Engineer: The target is a BetR domain-containing protein from Streptomyces: MSSLSGRLRASIAAVMFQTGQTQRDLALVLGVTQGQVSRRQTGTASWSLQDCEVLAAHWGIDPLDLLAGPTQATEALPAREQTS

The starting antibody Fv, with heavy (HC) and light (LC) chains each numbered sequentially, is: VH: EVKLVESGGDLVKPGGSLKLSCAASGFTFSDYFMSWVRQTPDKRLEWVATISKSSGYTYYPDSVKGRFTISRDNAKNTLYLQIDSLKSEDTAIYFCARNGSANIMGYWGQGTSVTVSS VL: DIVMTQSPATLSVTPGDRVSLSCRASQTIRDYLHWYQQKSHESPRLLIKFASTLVSGIPSRFSGSGSGSDFTLSINSVEPEDVGVYYCQNSLSYILTFGGGTKLEIK

Predicted structure:
């Protein structure tokens, strides 16, 4: 398993934990089944570059931040918005 | 503190082009995705473009894809929207907005008005 | 695209009334639903994020509820300053969509 693929899975897991999202939530975002998300997160299937772009846009981070690893991915999440 | 100021709205003819600007201050501009949202005369809000921090990724609804180009200059803290092949349905107030987590838009500019008529 | 449907289109009320504004998504969006207020001649203002989280600085008379596809914005006791148009926004996908708005006015 390449360090990039493992790093991407770790980043996705970390962002899911921080946002409180489940694999079912990601399945809705991607338009796939929860089983497909599960296989990608266990490494039995690969996350595609398109998956990375869709998830990153959903989270408001650059796709390259997901590829950089869990610390950079979670630190890239936008700051809490304030109206005053 | 956070401030977004749009400019460049004008009265233009169908088929023309226009470039809108949004000057940002009070935050680290390069840390945020930015969006354009327009409000048509019937008061409906329509998202029209989003750009990533690095400008490497742009996102559009099908309704404007191919005619609208969002861009940014992080050195100048400025967001842009190029609108080509203008149509009457592009008549709207155009707001720039800063995207937060989950693309929540907590900060909006005052808007700039675009009118497309013969 | 996820279609957001708001009702009613217009709501005429008396100050002090408790009101509820409805927003329905064409598919489940979990709690990726946000509420905005737009007063006359102003830009939209974020009121509620993630269906129910009140934004700092927004009066406590505002609250949000719902998840999945049916959402409600409630104003416990309407004040004259609450006049304006209220929009819901879906952010489940990067394709962002807004409801058509509910105009709140005082009788």
């Amino acid at each position: 398993m390449s360090s990039l693929s493992g790093r991407l899975r770790a980043s996705i897991a970390a962002v899911m934990f921080q946002t409180g999202q489940t694999q079912r939530d990601l399945a809705l975002v991607l338009g796939v089944t929860q089983g497909q998300v599960s296989r990608r997160q266990t490494g039995t299937a690969s996350w595609s570059l398109q998956d990375c772009e869709v998830l990153a846009a959903h989270w408001g981070i650059d796709p390259l931040d997901l590829l950089a690893g869990p610390t950079q991915a979670t630190e890239a999440l936008p700051a809490r918005e304030q109206t005053s | 503190e956070v401030k977004l100021v749009e400019s460049g709205g004008d009265l233009v003819k169908p088929g023309g082009s226009l470039k809108l600007s949004c000057a940002a201050s009070g935050f680290t501009f390069s840390d945020y995705f930015m969006s354009w949202v327009r409000q048509t005369p019937d008061k409906r809000l329509e998202w029209v473009a989003t750009i990533s921090k690095s400008s490497g990724y742009t996102y559009y609804p099908d309704s404007v894809k191919g005619r609208f180009t969002i861009s940014r200059d992080n050195a100048k803290n400025t967001l842009y929207l190029q609108i080509d092949s203008l149509k009457s349905e592009d008549t709207a107030i155009y707001f720039c907005a800063r995207n937060g987590s989950a693309n929540i838009m907590g900060y909006w500019g005052q808007g700039t008005s675009v009118t497309v008529s013969s | 695209d996820i279609v957001m449907t708001q009702s009613p289109a217009t709501l005429s009320v008396t100050p002090g009334d408790r009101v509820s504004l409805s927003c329905r998504a064409s598919q489940t969006i979990r709690d990726y639903l946000h509420w905005y207020q737009q007063k006359s001649h102003e830009s939209p203002r974020l009121l509620i994020k993630f269906a129910s989280t009140l934004v700092s600085g927004i009066p406590s008379r505002f609250s949000g509820s719902g998840s999945g596809s049916d959402f409600t914005l409630s104003i416990n006791s309407v004040e004259p300053e609450d006049v304006g148009v209220y929009y819901c926004q879906n952010s489940l996908s990067y394709i962002l969509t807004f409801g058509g708005g509910t105009k709140l006015e005082i009788k």

Analyst: All structures and outcomes here are computed predictions, not measurements, and real binding may differ.

Engineer: What does HC A102Y, in CDR-H3, do to binding?

Analyst: It strengthens predicted binding and becomes the baseline. Alanine only grazes target His58 and Trp59, whereas tyrosine rests against His58. The ring probably covers surface that a methyl group cannot reach.

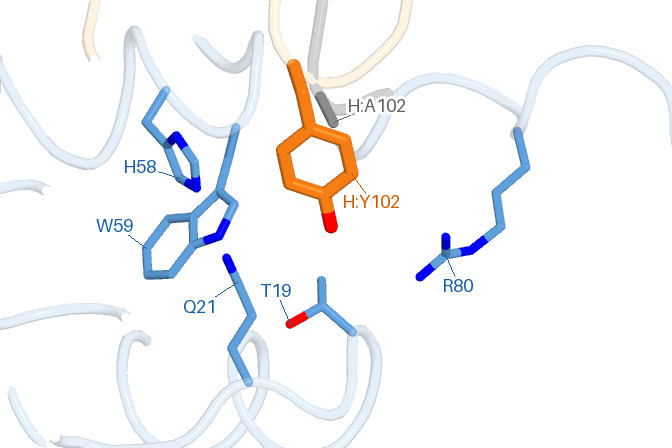
HC A102Y, old side chain gray and new orange, with target Thr19, Gln21, His58, Trp59 and Arg80 in blue. Each close-up shows one of several predicted models, with close polar atoms joined by dashes; only those that persist from model to model count as bonds in the text.

Engineer: Is binding diminished by HC S54K and G56S in CDR-H2, plus LC R30L in CDR-L1?

Analyst: No, it is predicted to be enhanced, and all three swaps carry forward. HC Lys54 keeps a backbone hydrogen bond to target Asp62 and adds a salt bridge to Asp65. Where glycine had no steady contact, HC Ser56 hydrogen-bonds to target Asp62 and touches Leu64. LC Leu30 trades arginine's salt bridge with target Asp25 for packing against Asp25 and Leu28. This step cannot divide the credit.

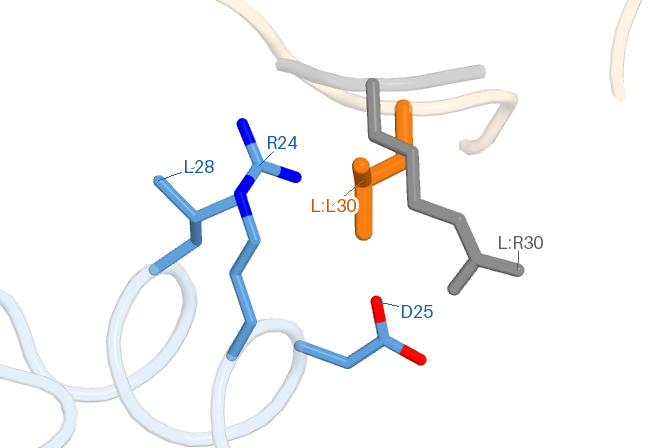
LC R30L with target Arg24, Asp25 and Leu28.

Engineer: Does LC S93P, in CDR-L3, strengthen binding?

Analyst: No, modelled binding gets far weaker, so serine stays. Proline sits more snugly against target Val29, but HC Lys53 and Tyr59 lose hydrogen bonds to the target backbone. Its rigid ring may distort the loop.

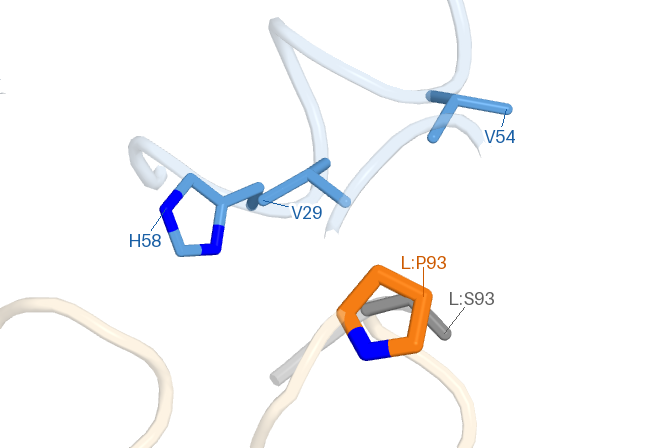
LC S93P with target Val29, Val54 and His58.

Engineer: How should HC Y102K rank against the baseline?

Analyst: Below it in predicted binding. Tyrosine lies against target His58, Trp59 and Arg80. Lysine keeps His58 but turns toward target Thr19 and Gln21, and the antibody shifts. A flexible, charged chain seems a poor substitute for the ring.

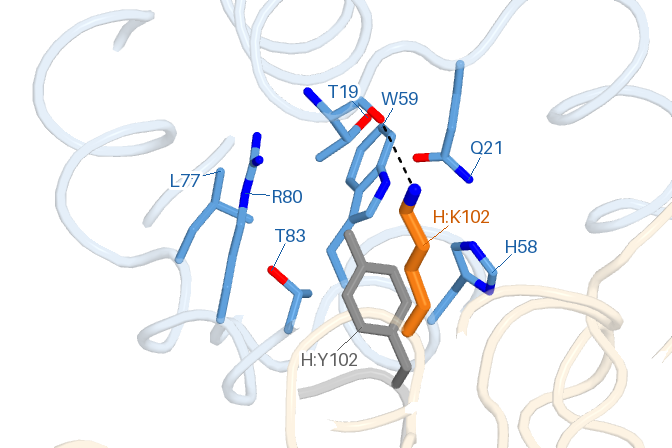
HC Y102K with target Thr19, Gln21, His58, Trp59 and Arg80.

Engineer: What would you expect from HC R98S with LC T28F and K49N?

Analyst: Probably weaker binding, so none is kept. In CDR-H3, HC Ser98 loses arginine's hydrogen bond to the backbone of target Ser84. In CDR-L1, LC Phe28 only skims target Leu28, where threonine packed. Framework LC Asn49 preserves the bond to the backbone of target Glu81. The lost contacts may be responsible, but no swap is isolated.

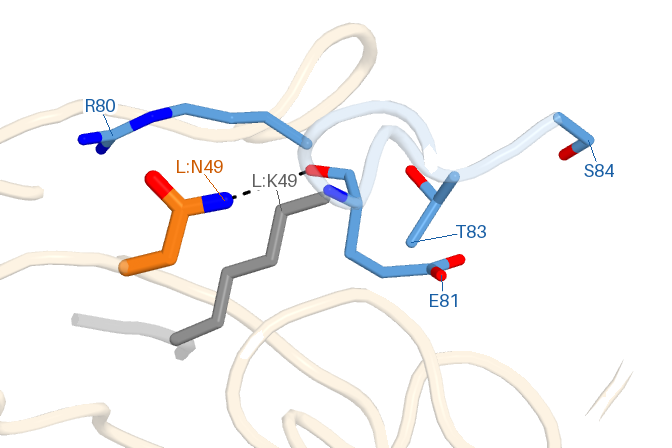
LC K49N with target Arg80, Glu81, Thr83 and Ser84.

Engineer: After LC Y94M, in CDR-L3, does the antibody attach better?

Analyst: No, it is expected to attach about as before, and tyrosine stays. Methionine meets target Ala57 instead of Val54. Either side chain apparently suits this nonpolar patch of helix.

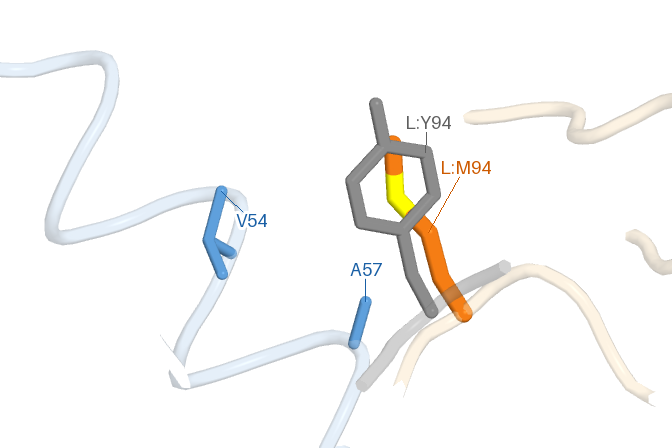
LC Y94M with target Val54 and Ala57.

Engineer: What do HC N103D and Y107F, both in CDR-H3, do together with LC T28S?

Analyst: They greatly weaken predicted binding and are dropped. In the baseline, HC Asn103 hydrogen-bonds to the backbone of target Ala57, HC Tyr107 touches target Ser84, and LC Thr28 touches target Leu28. The variant cannot be placed reliably, so its contacts are unknown. Aspartate cannot donate a hydrogen bond as asparagine does, which is one possible cause.

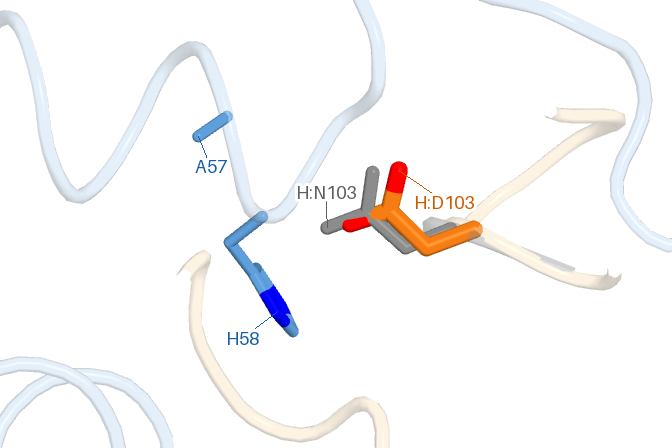
HC N103D with target Ala57 and His58.

Engineer: Is binding diminished in the HC K54N variant?

Analyst: No, computed binding is about the same, and lysine stays. Asparagine only brushes target Asp62, giving up the backbone hydrogen bond there and the salt bridge to Asp65. That bridge therefore looks dispensable.

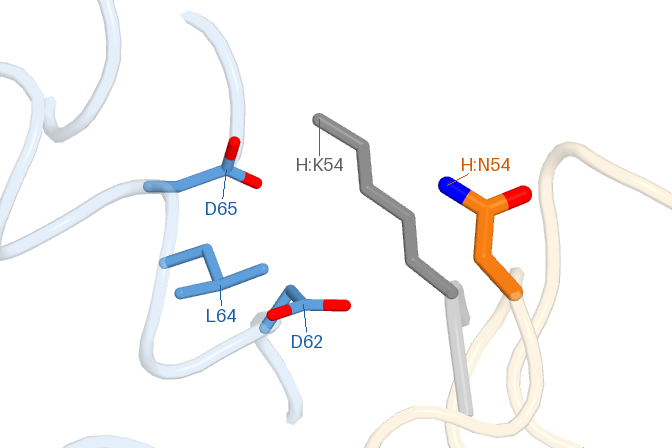
HC K54N with target Asp62, Leu64 and Asp65.

Engineer: Does LC L30I strengthen binding?

Analyst: No, predicted binding holds steady, so leucine remains. Both isomers lean on target Asp25 and Leu28, suggesting that this spot tolerates either branching pattern.

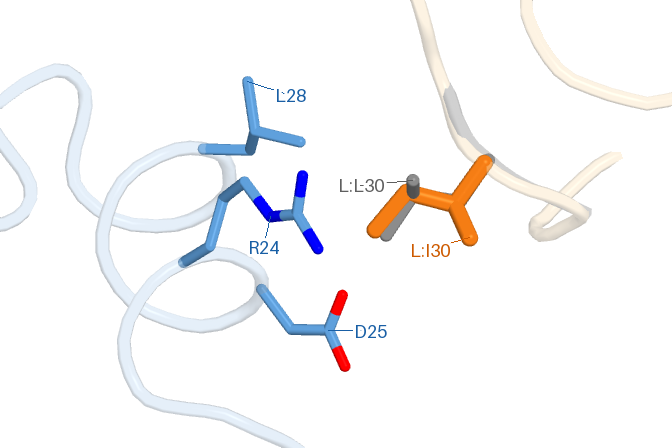
LC L30I with target Arg24, Asp25 and Leu28.

Engineer: Where does a variant with LC L30F, K49L and S93N rank?

Analyst: Far below the baseline in modelled binding. LC Phe30 adds target Arg24 to leucine's contacts. LC Leu49 touches target Glu81 and Thr83 but loses the hydrogen bond to Glu81's backbone, and LC Asn93 loses serine's faint contact with target Val29. The antibody shifts, and HC Lys53 and Lys54 lose their backbone bonds to target Asp62. That displacement may matter more than the added packing.

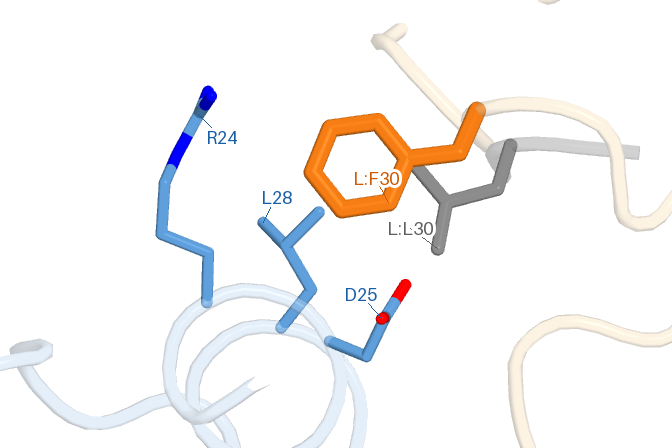
LC L30F with target Arg24, Asp25 and Leu28.

Engineer: What would you expect from HC Y57K and G100N with LC L30I?

Analyst: Probably weaker binding, leaving the baseline unchanged. In CDR-H2, HC Lys57 replaces tyrosine's hydrogen bond to target Glu53 with a salt bridge and also touches Pro63. In CDR-H3, HC Asn100 has no steady contact where glycine grazed target Ser84, and HC Arg98 loses its bond to that residue. LC Ile30 keeps leucine's contacts and is neutral alone, which points toward the HC swaps.

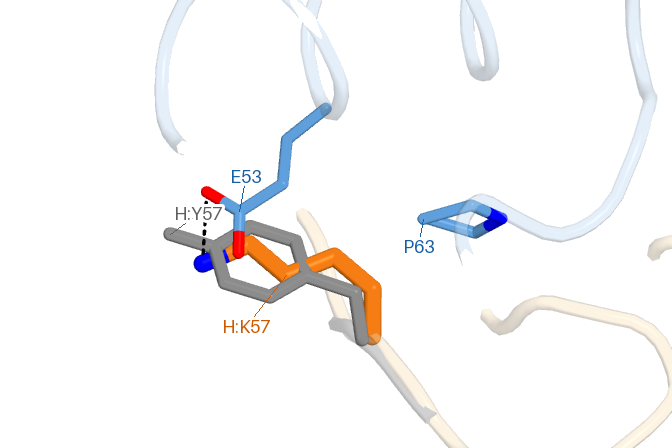
HC Y57K with target Glu53 and Pro63.

Engineer: Does the antibody attach better after HC F33R and Y57H with LC L30I?

Analyst: No, it is predicted to attach less well, so these are dropped. In CDR-H1, HC Phe33 spans target Ala57, Gly60, Ile61 and Asp62, while arginine retains only Gly60. HC His57 leaves target Glu53 for Pro63, and LC Ile30 sits as leucine does. Lost packing at either HC position could explain the decline.

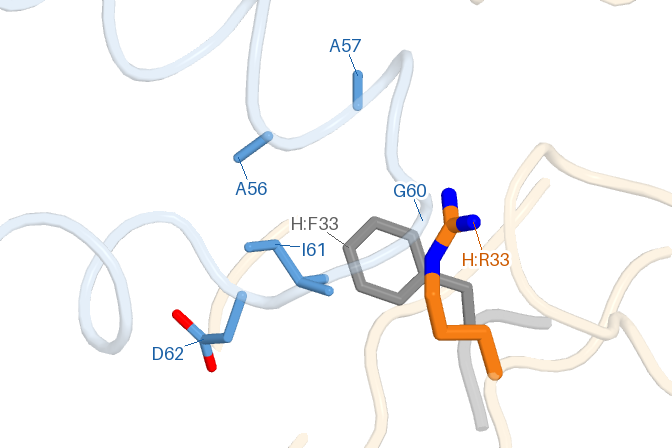
HC F33R with target Ala56, Ala57, Gly60, Ile61 and Asp62.

Engineer: What does HC Y102E do to binding?

Analyst: It sharply weakens predicted binding. Glutamate still touches target His58 and forms a salt bridge with Arg80, but loses Trp59 and the backbone hydrogen bond with His58, and the antibody shifts. The charge pair apparently cannot replace tyrosine's fit.

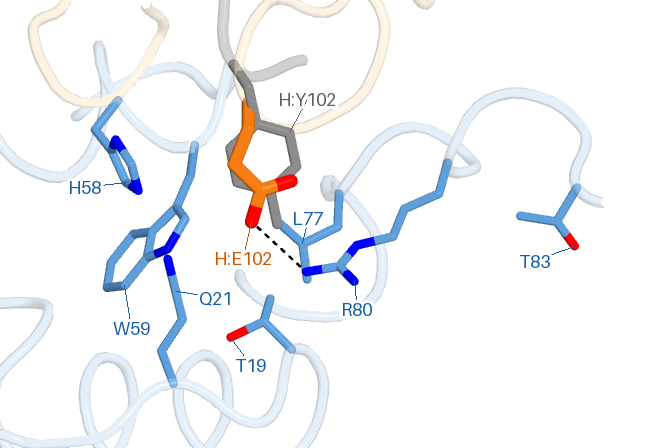
HC Y102E with target His58, Trp59 and Arg80.

Engineer: Is binding diminished with HC Y102S?

Analyst: Yes, greatly, in the prediction, so tyrosine stays. No reliable arrangement emerges to compare with tyrosine's contacts at target His58, Trp59 and Arg80. A hydroxyl without the ring seems insufficient.

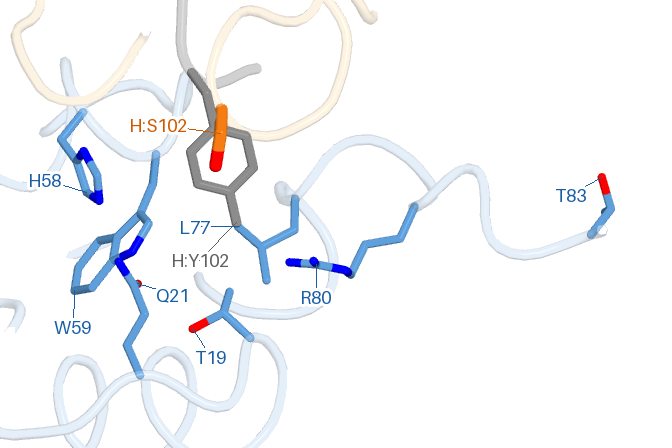
HC Y102S with target His58, Trp59 and Arg80.

Engineer: Does HC S101G, in CDR-H3, strengthen binding?

Analyst: Yes, predicted binding strengthens, making this the baseline. Serine hydrogen-bonds to the backbone of target Trp59 and presses against Pro78 and Thr83, all of which glycine only skims. Elsewhere, HC Lys54 reaches target Leu64, and LC Lys49 bonds to the backbone of target Arg80. The local contacts do not explain the gain, though glycine may let the loop settle more easily.

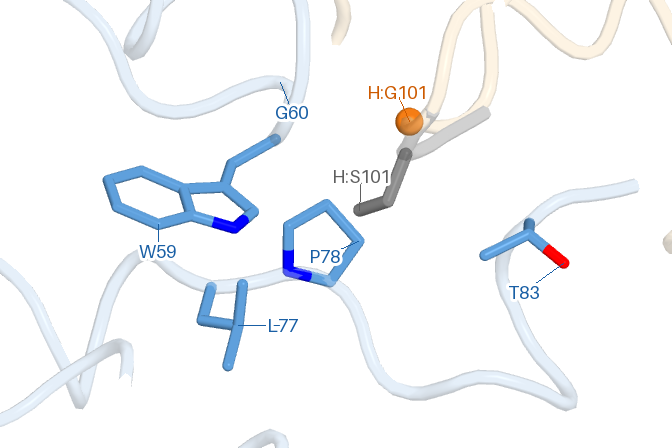
HC S101G with target Trp59, Gly60, Pro78 and Thr83.

Engineer: How do HC Y102F and G106R with LC S93R rank?

Analyst: Below the new baseline in computed binding. HC Phe102 keeps target His58 and Trp59 but exchanges Thr83 for Thr19 and Gln21. HC Arg106, in CDR-H3, grazes target Glu81 instead of Ser84. LC Arg93 touches target Val29 but hydrogen-bonds to the backbone of Leu28, where serine bonded to that of Val29. With the swaps combined, the missing tyrosine hydroxyl cannot be singled out.

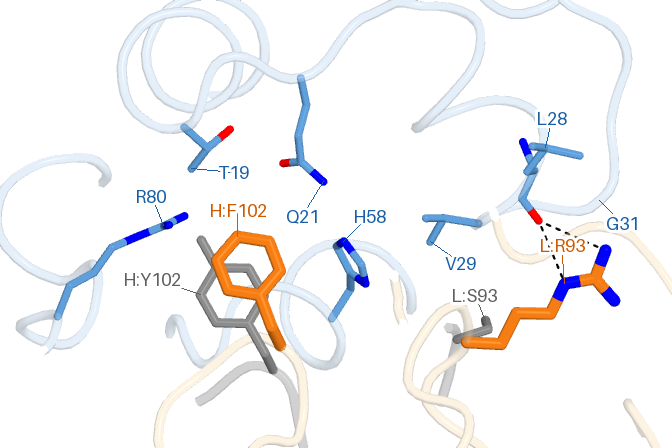
HC Y102F and LC S93R with target Thr19, Gln21, Leu28, Val29 and His58.

Engineer: What would you expect LC F50D, in CDR-L2, to do to binding?

Analyst: Probably weaken it, so phenylalanine stays. Its ring lies against target Arg80, whereas aspartate forms a salt bridge there. Meanwhile, HC Arg98 and Asn103 lose their bonds to the backbones of target Ser84 and Ala57. The cost of stripping water from the charges and disturbing CDR-H3 may outweigh the attraction.

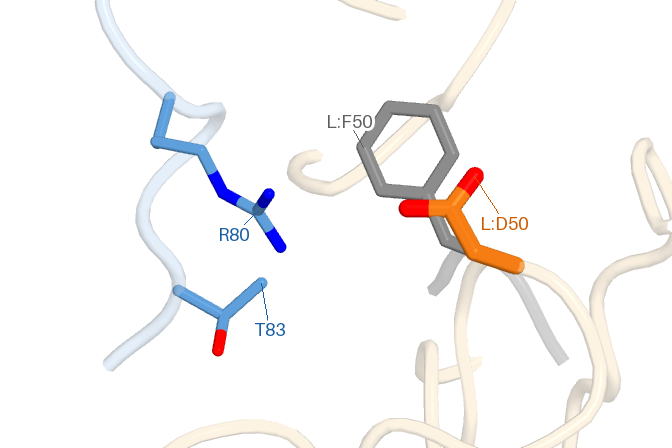
LC F50D with target Arg80 and Thr83.

Engineer: Which design is best overall?

Analyst: The one carrying HC S54K, G56S, S101G and A102Y with LC R30L, which has a confidently modelled interface and far better predicted binding than the start: VH: EVKLVESGGDLVKPGGSLKLSCAASGFTFSDYFMSWVRQTPDKRLEWVATISKKSSYTYYPDSVKGRFTISRDNAKNTLYLQIDSLKSEDTAIYFCARNGGYNIMGYWGQGTSVTVSS VL: DIVMTQSPATLSVTPGDRVSLSCRASQTILDYLHWYQQKSHESPRLLIKFASTLVSGIPSRFSGSGSGSDFTLSINSVEPEDVGVYYCQNSLSYILTFGGGTKLEIK

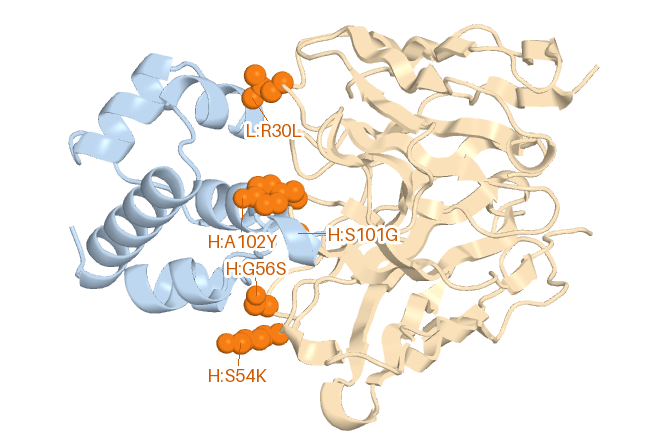
The final complex, with the target pale blue, the binder pale orange and side chains that differ from the start as orange spheres.

Engineer: What does this target want from a binder?

Analyst: The predictions favor aromatic cover over target Ala57 through Asp62. The clearest preference is tyrosine at HC 102, against target His58 and Trp59, with glycine beside it at HC 101. HC Phe33 covers the adjoining target loop, and LC Phe50 suits target Arg80 better than aspartate does.

Around those rings, the favored design offers hydrogen bonds: HC Ser52, Lys53, Lys54 and Ser56 to target Asp62, HC Tyr57 and Tyr59 to target Glu53, and HC Arg98 and Asn103 to the target backbone. Their individual worth is mostly unresolved. LC Leu30 and Leu92 provide nonpolar contact around target Leu28. There is room for isoleucine at LC 30, methionine at LC 94 or asparagine at HC 54.

The predictions disfavor proline at LC 93, small or charged residues at HC 102, and giving up a well-seated ring to gain a salt bridge.